Mutating a minibinder against an Erwiniaceae biosynthetic peptidoglycan transglycosylase

Target sequence: MNKDLFLIQYKMDTSQPDFDEIHYLIMALEDRRFMSHRGVDYKSIIREFFKKIRGKKHGGASTIDMQMVRTITNYKEITLKRKTYEIILAFSVNFKYSKKQIINCYLQNAYFGYDLIGLESACHKVYGKKSSDLNLHEKARIAAMLLRPRPKKPSEKWELAVKSRAAYAQSVRMRMENSN

Starting binder: QDDEDEEEEEELMEIFEEKFEKVVEKVEALLQKSKDGGGNDDDWEKVIDKAYENLLKKFEKMEKKEKKN

Here is the predicted structure of the unmutated complex.
């Protein structure tokens, strides 16, 4: 517990850029309620828990806060103890830090593919640009790579999967804007 | 059959959600008290450890009860 809290604090930067369109594309793909919840999605977690007990197949219930915790602490075990730990830590992190801090900490350490660790490094290596200088298509592609990490030798299959995921992210993001 | 399971699941989710919210409120109060008292990292860690153990016990109890049914 103490080691993980120290590592999170060490990785957390108090100076964070404002939200960019790439953040909203990532929210559209991974956690549409990121800005409103307290670090966990209670209904999804409880539903996943009951499905697990009954031996049924279940979907993911992870928030961006939980993904940040998992990325920084590098825990790979899938157990009730591990899941409970992630929940408490994500909630505690959400209590201590802003949403802006949490998503940027996540993205600075996230895996986008082979030799692509961290958002700015990935944007630079893939496009030669800062994340803020990417156009909408480029941002959507980078966001999609969180779910479909680029392999060392990208295949046609991987390219199609990323393109499809990027298009989906833009579609969801556009619908969210039109509701405002 | 699946419809009955979904209704029972939703009722259990509402009950557990209420209990979970009470745990969250208690954790927030302890974290705020630690912050107001000029708390250090040790106090923060103790609050998180206690919240973890309490929540884990609730999940294990519910797991045991559900398997019994």
């Amino acid at each position: 517990m103490n080691k993980d809290l120290f590592l999170i604090q060490y990785k957390m930067d108090t100076s964070q850029p404002d939200f960019d369109e790439i953040h909203y594309l990532i929210m559209a793909l991974e956690d549409r309620r990121f800005m409103s919840h307290r670090g966990v999605d209670y209904k999804s977690i409880i539903r996943e828990f009951f499905k697990k007990i009954r031996g049924k197949k279940h979907g993911g219930a992870s928030t961006i806060d939980m993904q940040m915790v998992r990325t920084i602490t590098n825990y790979k075990e899938i157990t009730l103890k591990r899941k409970t730990y992630e929940i408490i830590l994500a909630f505690s992190v959400n209590f201590k830090y802003s949403k802006k801090q949490i998503i940027n900490c996540y993205l600075q350490n996230a895996y986008f593919g082979y030799d692509l660790i961290g958002l700015e490094s990935a944007c630079h290596k893939v496009y030669g640009k800062k994340s803020s200088d990417l156009n909408l298509h480029e941002k959507a592609r980078i966001a999609a790579m969180l779910l479909r990490p680029r392999p060392k030798k990208p295949s046609e299959k991987w390219e199609l999967a990323v393109k499809s995921r990027a298009a989906y992210a833009q579609s969801v993001r556009m619908r969210m804007e039109n509701s405002n | 059959q699946d419809d009955e399971d979904e209704e029972e699941e939703e009722e259990l989710m509402e009950i557990f959600e209420e209990k979970f919210e009470k745990v969250v409120e208690k954790v927030e109060a302890l974290l705020q008290k630690s912050k107001d008292g000029g708390g250090n990292d040790d106090d923060w860690e103790k609050v998180i450890d206690k919240a973890y153990e309490n929540l884990l016990k609730k999940f294990e109890k519910m797991e045991k009860k559900e398997k019994k049914n």

All structures and binding outcomes here are computed predictions, and none has been measured.

1. Leu56Met with Phe59Met is predicted to destabilize the complex. In the starting binder, these second-helix residues share a mostly hydrophobic patch: Leu56 lies against target Leu80, Lys81 and Thr84, and Phe59 against target Phe49, Leu80, Thr84 and Ile87. Flexible methionines may fill it less well than a branched leucine and a flat ring. The mutant has no reliable pose, and the two effects cannot be separated.

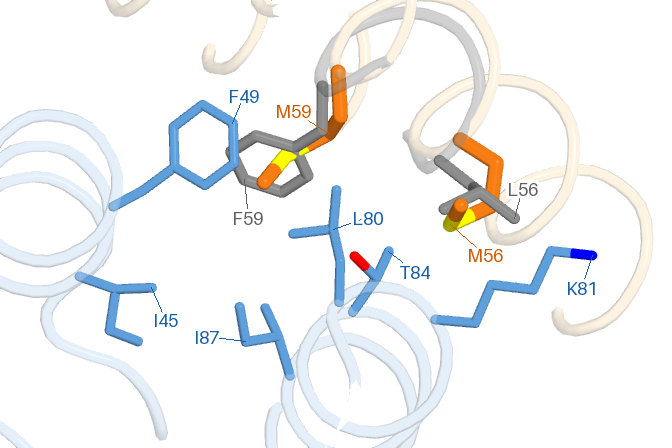
Leu56Met and Phe59Met near target Phe49, Leu80, Lys81, Thr84 and Ile87, with old side chains gray, new ones orange and target residues blue. Throughout, dashed lines are the polar contacts of just the one model drawn; the text goes by what most predictions agree on, which may be fewer bonds.

2. Glu66Pro leaves predicted affinity about the same. Near the end of the binder's second helix, Glu66 touches target Ile53 and forms a salt bridge with target Arg54. Proline makes no lasting contact, while binder Glu63 picks up target Phe49. The bridge seems dispensable, and a helix breaker probably costs little this near the terminus. The starting design remains the current lead.

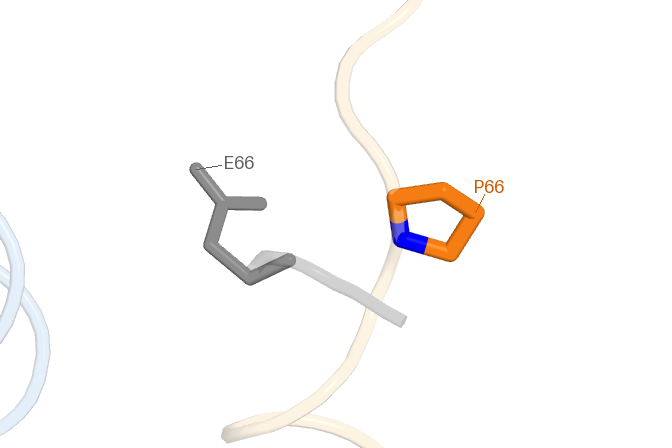
Glu66Pro, with the old binder laid onto the new pose and no target residue close enough to draw.

3. With Phe20Tyr and Glu63Trp, predicted affinity is lower. Phe20, on the binder's first helix, packs against target Tyr42 and Ile87, while Glu63, on the second, rests on target Ile53. A hydroxyl could be costly to bury at the first site, and an indole could crowd the second. Both ideas are guesses, since the model cannot place this mutant with confidence.

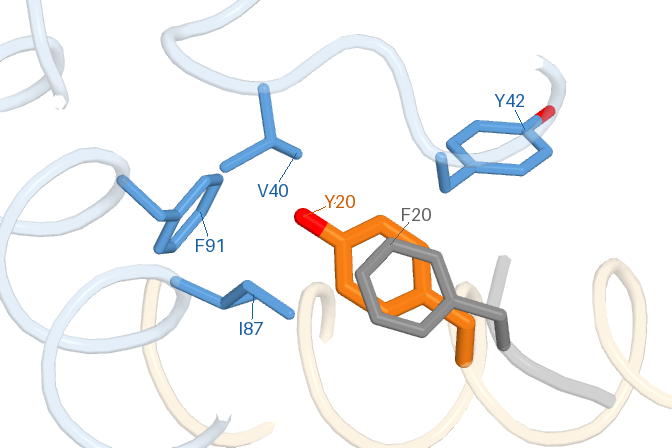
Phe20Tyr among target Val40, Tyr42, Ile87 and Phe91.

4. Combining Leu31Asp and Glu45Tyr lowers predicted affinity. Binder Leu31 covers the ring of target Phe95. Binder Glu45 sits against target Met1, Asn2 and Leu5 and hydrogen bonds to the Asn2 backbone. No dependable pose emerges for the mutant. A carboxylate is a poor partner for an aromatic face, so Asp31 is a plausible culprit, though the tyrosine may contribute too.

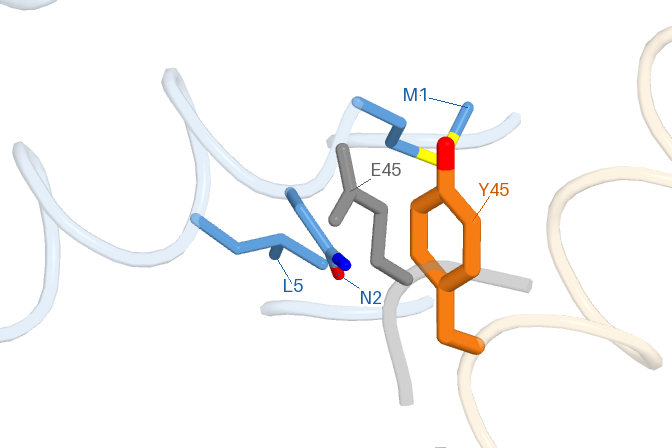
Glu45Tyr beside target Met1, Asn2 and Leu5.

5. Glu66Lys is predicted to destabilize the complex. It puts a positive charge where the binder's glutamate pairs with target Arg54, and the mutant's placement is uncertain. Losing the salt bridge is an insufficient explanation, because proline loses it at no apparent cost. Repulsion is conceivable, but there are no trustworthy new contacts to settle the matter.

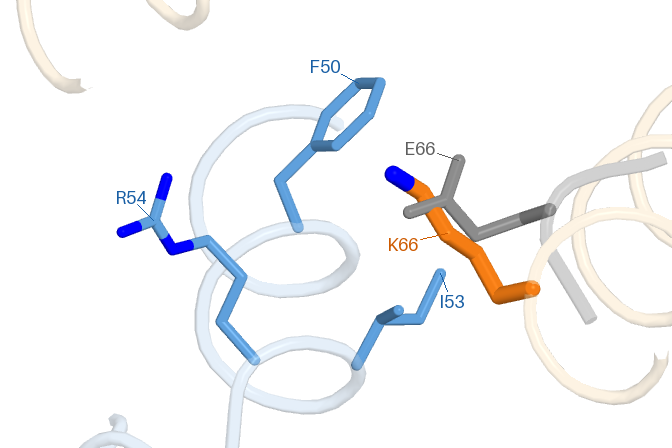
Glu66Lys near target Phe50, Ile53 and Arg54.

6. Predicted affinity is essentially unchanged by Glu17Gln. This first-helix residue trades its contact with target Lys43 for one with target Tyr42. Elsewhere, binder Met13 lets go of target Phe50, and binder Glu45 of target Met1. The glutamate only packs against the lysine, without a salt bridge, which may be why a neutral amide of similar size does as well.

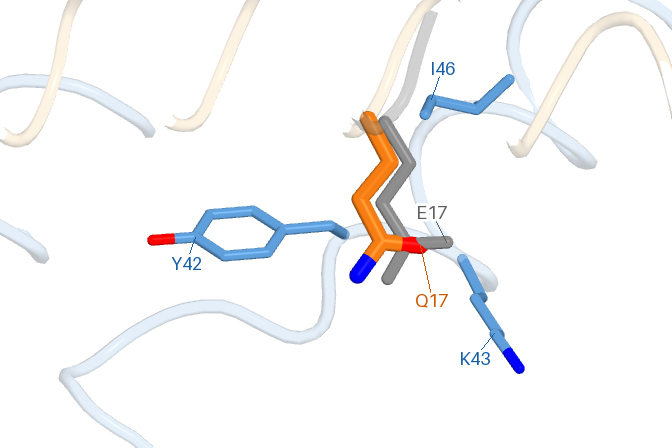
Glu17Gln alongside target Tyr42, Lys43 and Ile46.

7. Asp49Thr makes no appreciable difference to predicted affinity. Asp49, on the binder's second helix, leans on target Met1. Threonine only grazes that residue, and binder Glu45 loses touch with it as well. These contacts with the target's N-terminal methionine appear to be worth little, and the current lead is still the starting design.

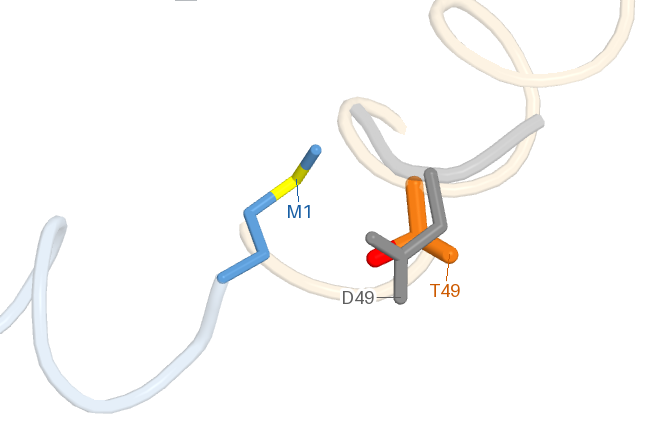
Asp49Thr next to target Met1.

8. The pair Val24Thr and Glu63Trp gives lower predicted affinity. Binder Val24 sits against target Tyr42 and Phe91, and threonine keeps its shape while bringing a hydroxyl to that aromatic surface. Tryptophan again replaces the binder glutamate beside target Ile53, and again the pose is unresolved. Trp63 could account for both this result and mutant 3, but it is never tested alone.

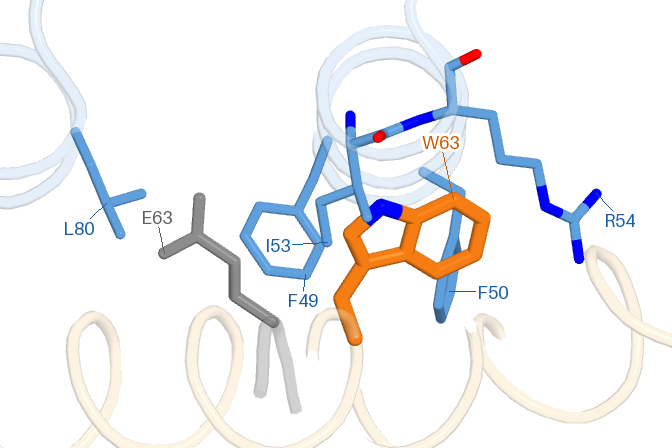
Glu63Trp near target Phe49, Phe50, Ile53, Arg54 and Leu80, with the mutant laid onto the earlier design's pose.

9. Val27Met together with Leu31Met is predicted to stabilize the complex greatly. The positions lie a turn apart on the binder's first helix, where Val27 touches target Phe91 and Leu31 touches target Phe95. The methionines keep those partners, and both also reach target Ser92. Hydrogen bonds appear from binder Asp41 to target Gln9 and from binder Trp44 to target Ser92, and binder Ile48 gains target Ile88. Long, unbranched side chains seem to fit better along this aromatic stretch, although the credit belongs to the pair. This mutant becomes the current lead.

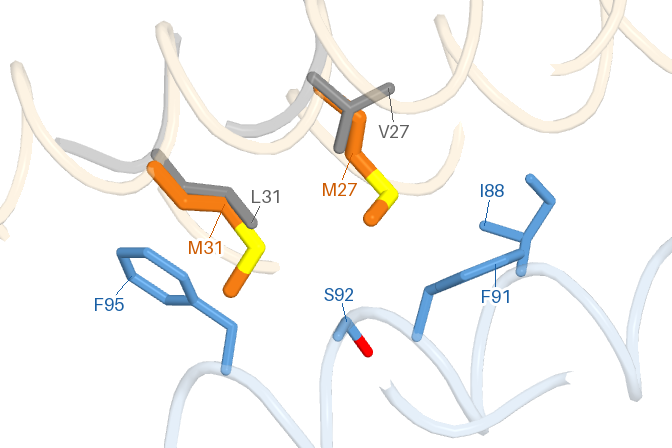
Val27Met and Leu31Met facing target Ile88, Phe91, Ser92 and Phe95.

10. Predicted affinity is much lower with Glu45Arg and Phe59Leu. Binder Arg45 retains the glutamate's contacts with target Asn2 and Leu5, including a hydrogen bond to Asn2. Binder Leu59 keeps target Phe49 and Leu80 but no longer reaches target Thr84 or Ile87. Despite some added packing by binder Tyr52 and Glu60, the hydrogen bonds from binder Asp41 and Trp44 vanish, as does the contact of binder Met31 with target Ser92. An underfilled pocket at position 59 is the more visible problem, but the charge reversal may also matter.

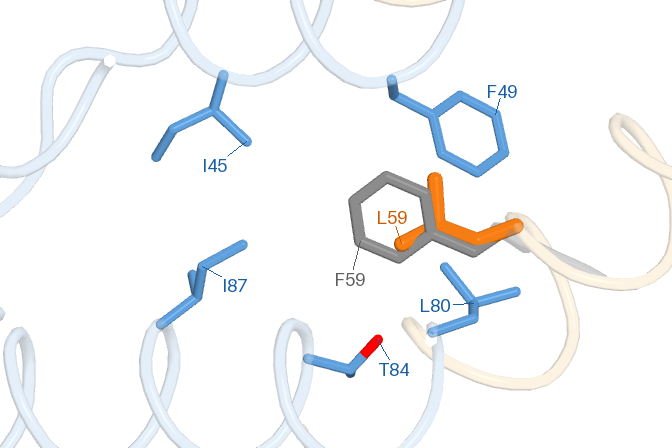
Phe59Leu amid target Ile45, Phe49, Leu80, Thr84 and Ile87.

11. Glu28Asp, on its own, is predicted to destabilize the complex severely. In the current lead, this first-helix glutamate forms a salt bridge with target Arg38 and lies across target Phe95. Aspartate has the same charge but is a methylene shorter, and it yields no convincing pose. Reach is probably what counts here, though aspartate's weaker preference for helices could add to the cost.

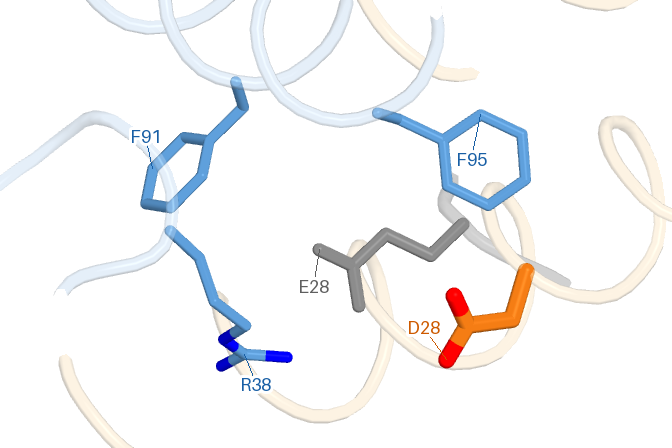
Glu28Asp near target Arg38, Phe91 and Phe95, with the mutant laid onto the earlier design's pose.

12. Glu63Asp plus Glu66Arg has little net effect on predicted affinity. Binder residue 63 moves from target Ile53 to Phe49. Binder residue 66 gives up target Ile53 and the Arg54 salt bridge, keeps target Phe50 and adds Phe49. This end of the helix apparently can settle in more than one way. A positive charge at 66 is tolerated in this combination, so simple repulsion is a doubtful account of mutant 5. The current lead stays.

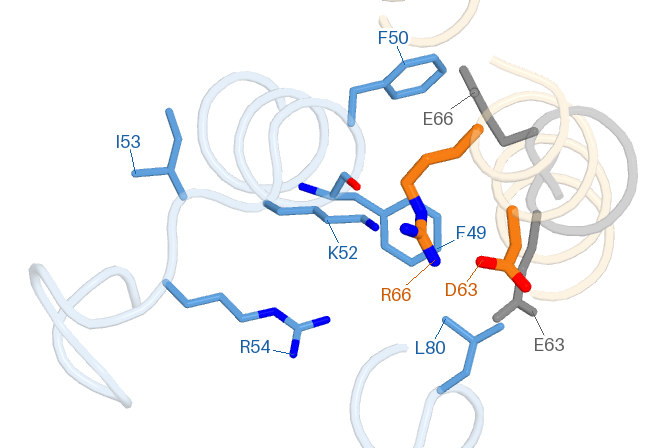
Glu63Asp and Glu66Arg near target Phe49, Phe50, Ile53 and Arg54.

13. Introducing Glu21Gly and Asp49Glu lowers predicted affinity. Binder Glu21 has a salt bridge to target Arg38 and a hydrogen bond to target Tyr42, and glycine offers neither. Binder Glu49 touches target Met1 just as aspartate does. Among other losses, binder Phe20 slips off target Ile87. Since position 49 tolerates threonine, the glycine is the likelier cause, perhaps by loosening the first helix as well as removing contacts.

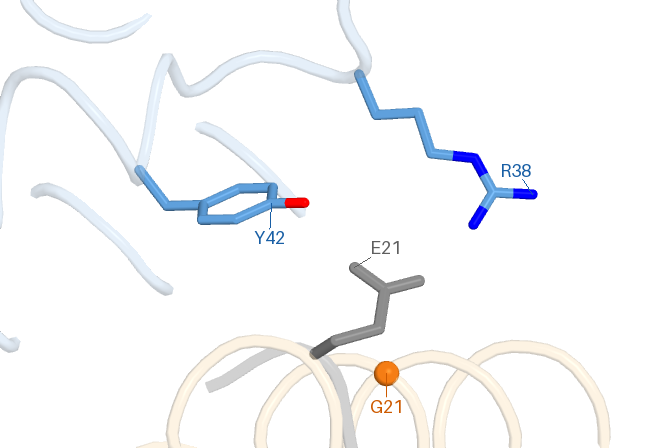
Glu21Gly opposite target Arg38 and Tyr42.

14. Ala51Tyr is predicted to destabilize the complex. The small alanine on the binder's second helix packs against target Ile88, whereas the tyrosine hardly meets it. Contacts shift widely: binder Lys35, Tyr52 and Phe59 gain partners, but binder Phe16 loses target Ile46, Phe20 loses target Ile87, and Asp41 loses its bond to target Gln9. The ring probably has no room here and nudges the helices out of position.

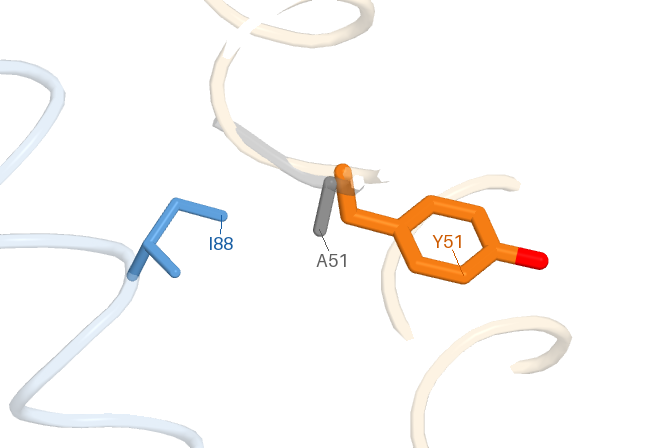
Ala51Tyr by target Ile88.

15. Predicted affinity is higher with Met13Glu and Val24Leu, both on the binder's first helix. Met13 lies against target Ile46, Arg47 and Phe50. The glutamate keeps only Phe50 of these but adds a salt bridge to target Arg54, and nearby binder Glu9 gains target Arg54 and a bridge to target Lys56. Leu24 has the same partners as valine, target Tyr42 and Phe91, with more bulk and a better helix propensity. Charge pairing, fuller packing or both could be responsible. The bridge from binder Glu21 to target Arg38 disappears, so it seems inessential. Both mutations carry forward into the current lead.

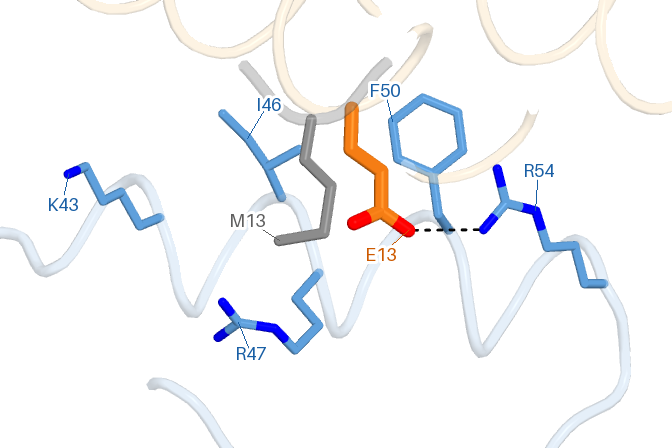
Met13Glu near target Lys43, Ile46, Arg47, Phe50 and Arg54.

16. Ser34Leu is predicted to stabilize the complex. Neither side chain makes a persistent contact with the target from this spot late in the binder's first helix, so direct packing does not explain the result. Around it, binder Met31 gains target Phe91, Trp44 gains target Phe95 and Tyr52 gains target Ile88, while Trp44 loses target Leu5 and its bond to target Ser92. Leucine may firm up the helix or its packing within the binder. The mutation joins the current lead.

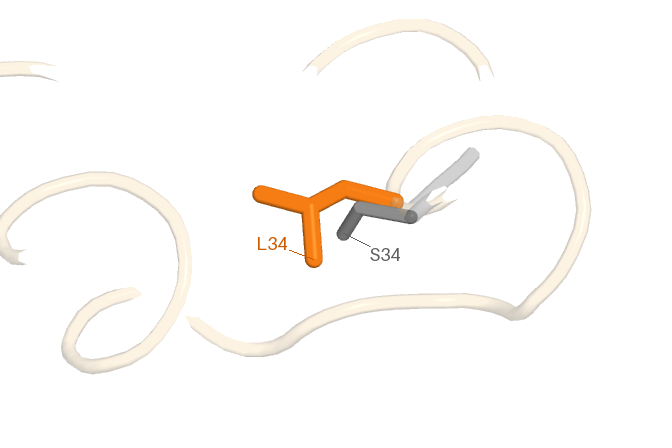
Ser34Leu, with no target residue near enough to be drawn.

17. Met31Gln with Glu45Leu gives lower predicted affinity. Binder Gln31 keeps target Ser92 and Phe95 and even hydrogen bonds to the serine, but it loses target Phe91. Binder Leu45 keeps target Met1 and Asn2 and adds Leu5, yet forfeits the hydrogen bond to the Asn2 backbone. Binder Trp44 also leaves target Lys96. A polar amide may suit the aromatic patch less well than methionine, or the lost backbone bond may matter, and this pair cannot distinguish the two.

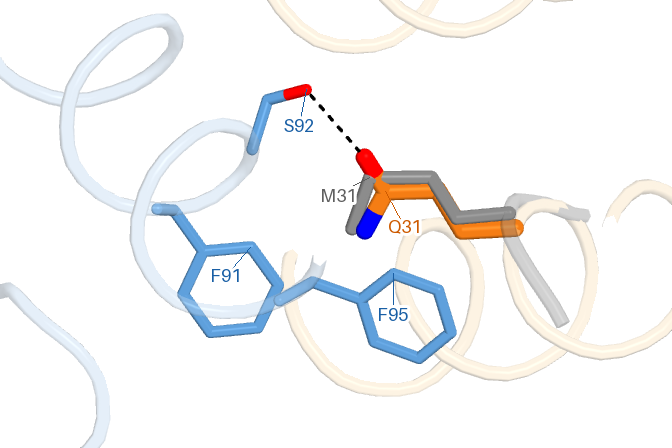
Met31Gln against target Phe91, Ser92 and Phe95.

The best design overall is mutant 16, which carries Met13Glu, Val24Leu, Val27Met, Leu31Met and Ser34Leu. Its predicted affinity is far higher than the starting binder's, and its interface is modelled with confidence.

Final binder: QDDEDEEEEEELEEIFEEKFEKVLEKMEALMQKLKDGGGNDDDWEKVIDKAYENLLKKFEKMEKKEKKN

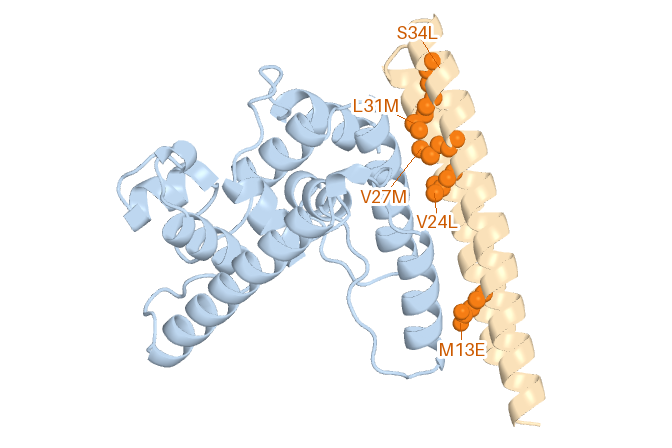
The final complex, with the target pale blue, the binder pale orange and side chains that differ from the start shown as orange spheres.

The predictions favor a binder that covers this target's hydrophobic helical face with well-fitted nonpolar side chains. Around target Ile88, Phe91, Ser92 and Phe95, that means methionines at binder positions 27 and 31, the pair behind the largest gain, with leucine at 24. Binder Phe59 fills the patch at target Phe49, Leu80, Thr84 and Ile87, and position 51 is best kept small. Binder Phe16, Phe20, Trp44, Ile48, Tyr52, Leu55 and Leu56 supply much of the remaining packing, though none is tested singly. Leucine at 34 appears to help indirectly.

At the edges, the predictions favor a full-length glutamate at binder position 28 for target Arg38, and they are consistent with acidic residues at 9 and 13 for target Arg54. Binder positions 17, 49 and 66 tolerate some changes, although lysine at 66 is disfavored. The clearest things to avoid are shortening Glu28 and putting a bulky ring at 51. On weaker evidence from paired mutations, the predictions also argue against polar residues at 24 or 31, glycine at 21, tryptophan at 63, and replacing Glu45 or Phe59.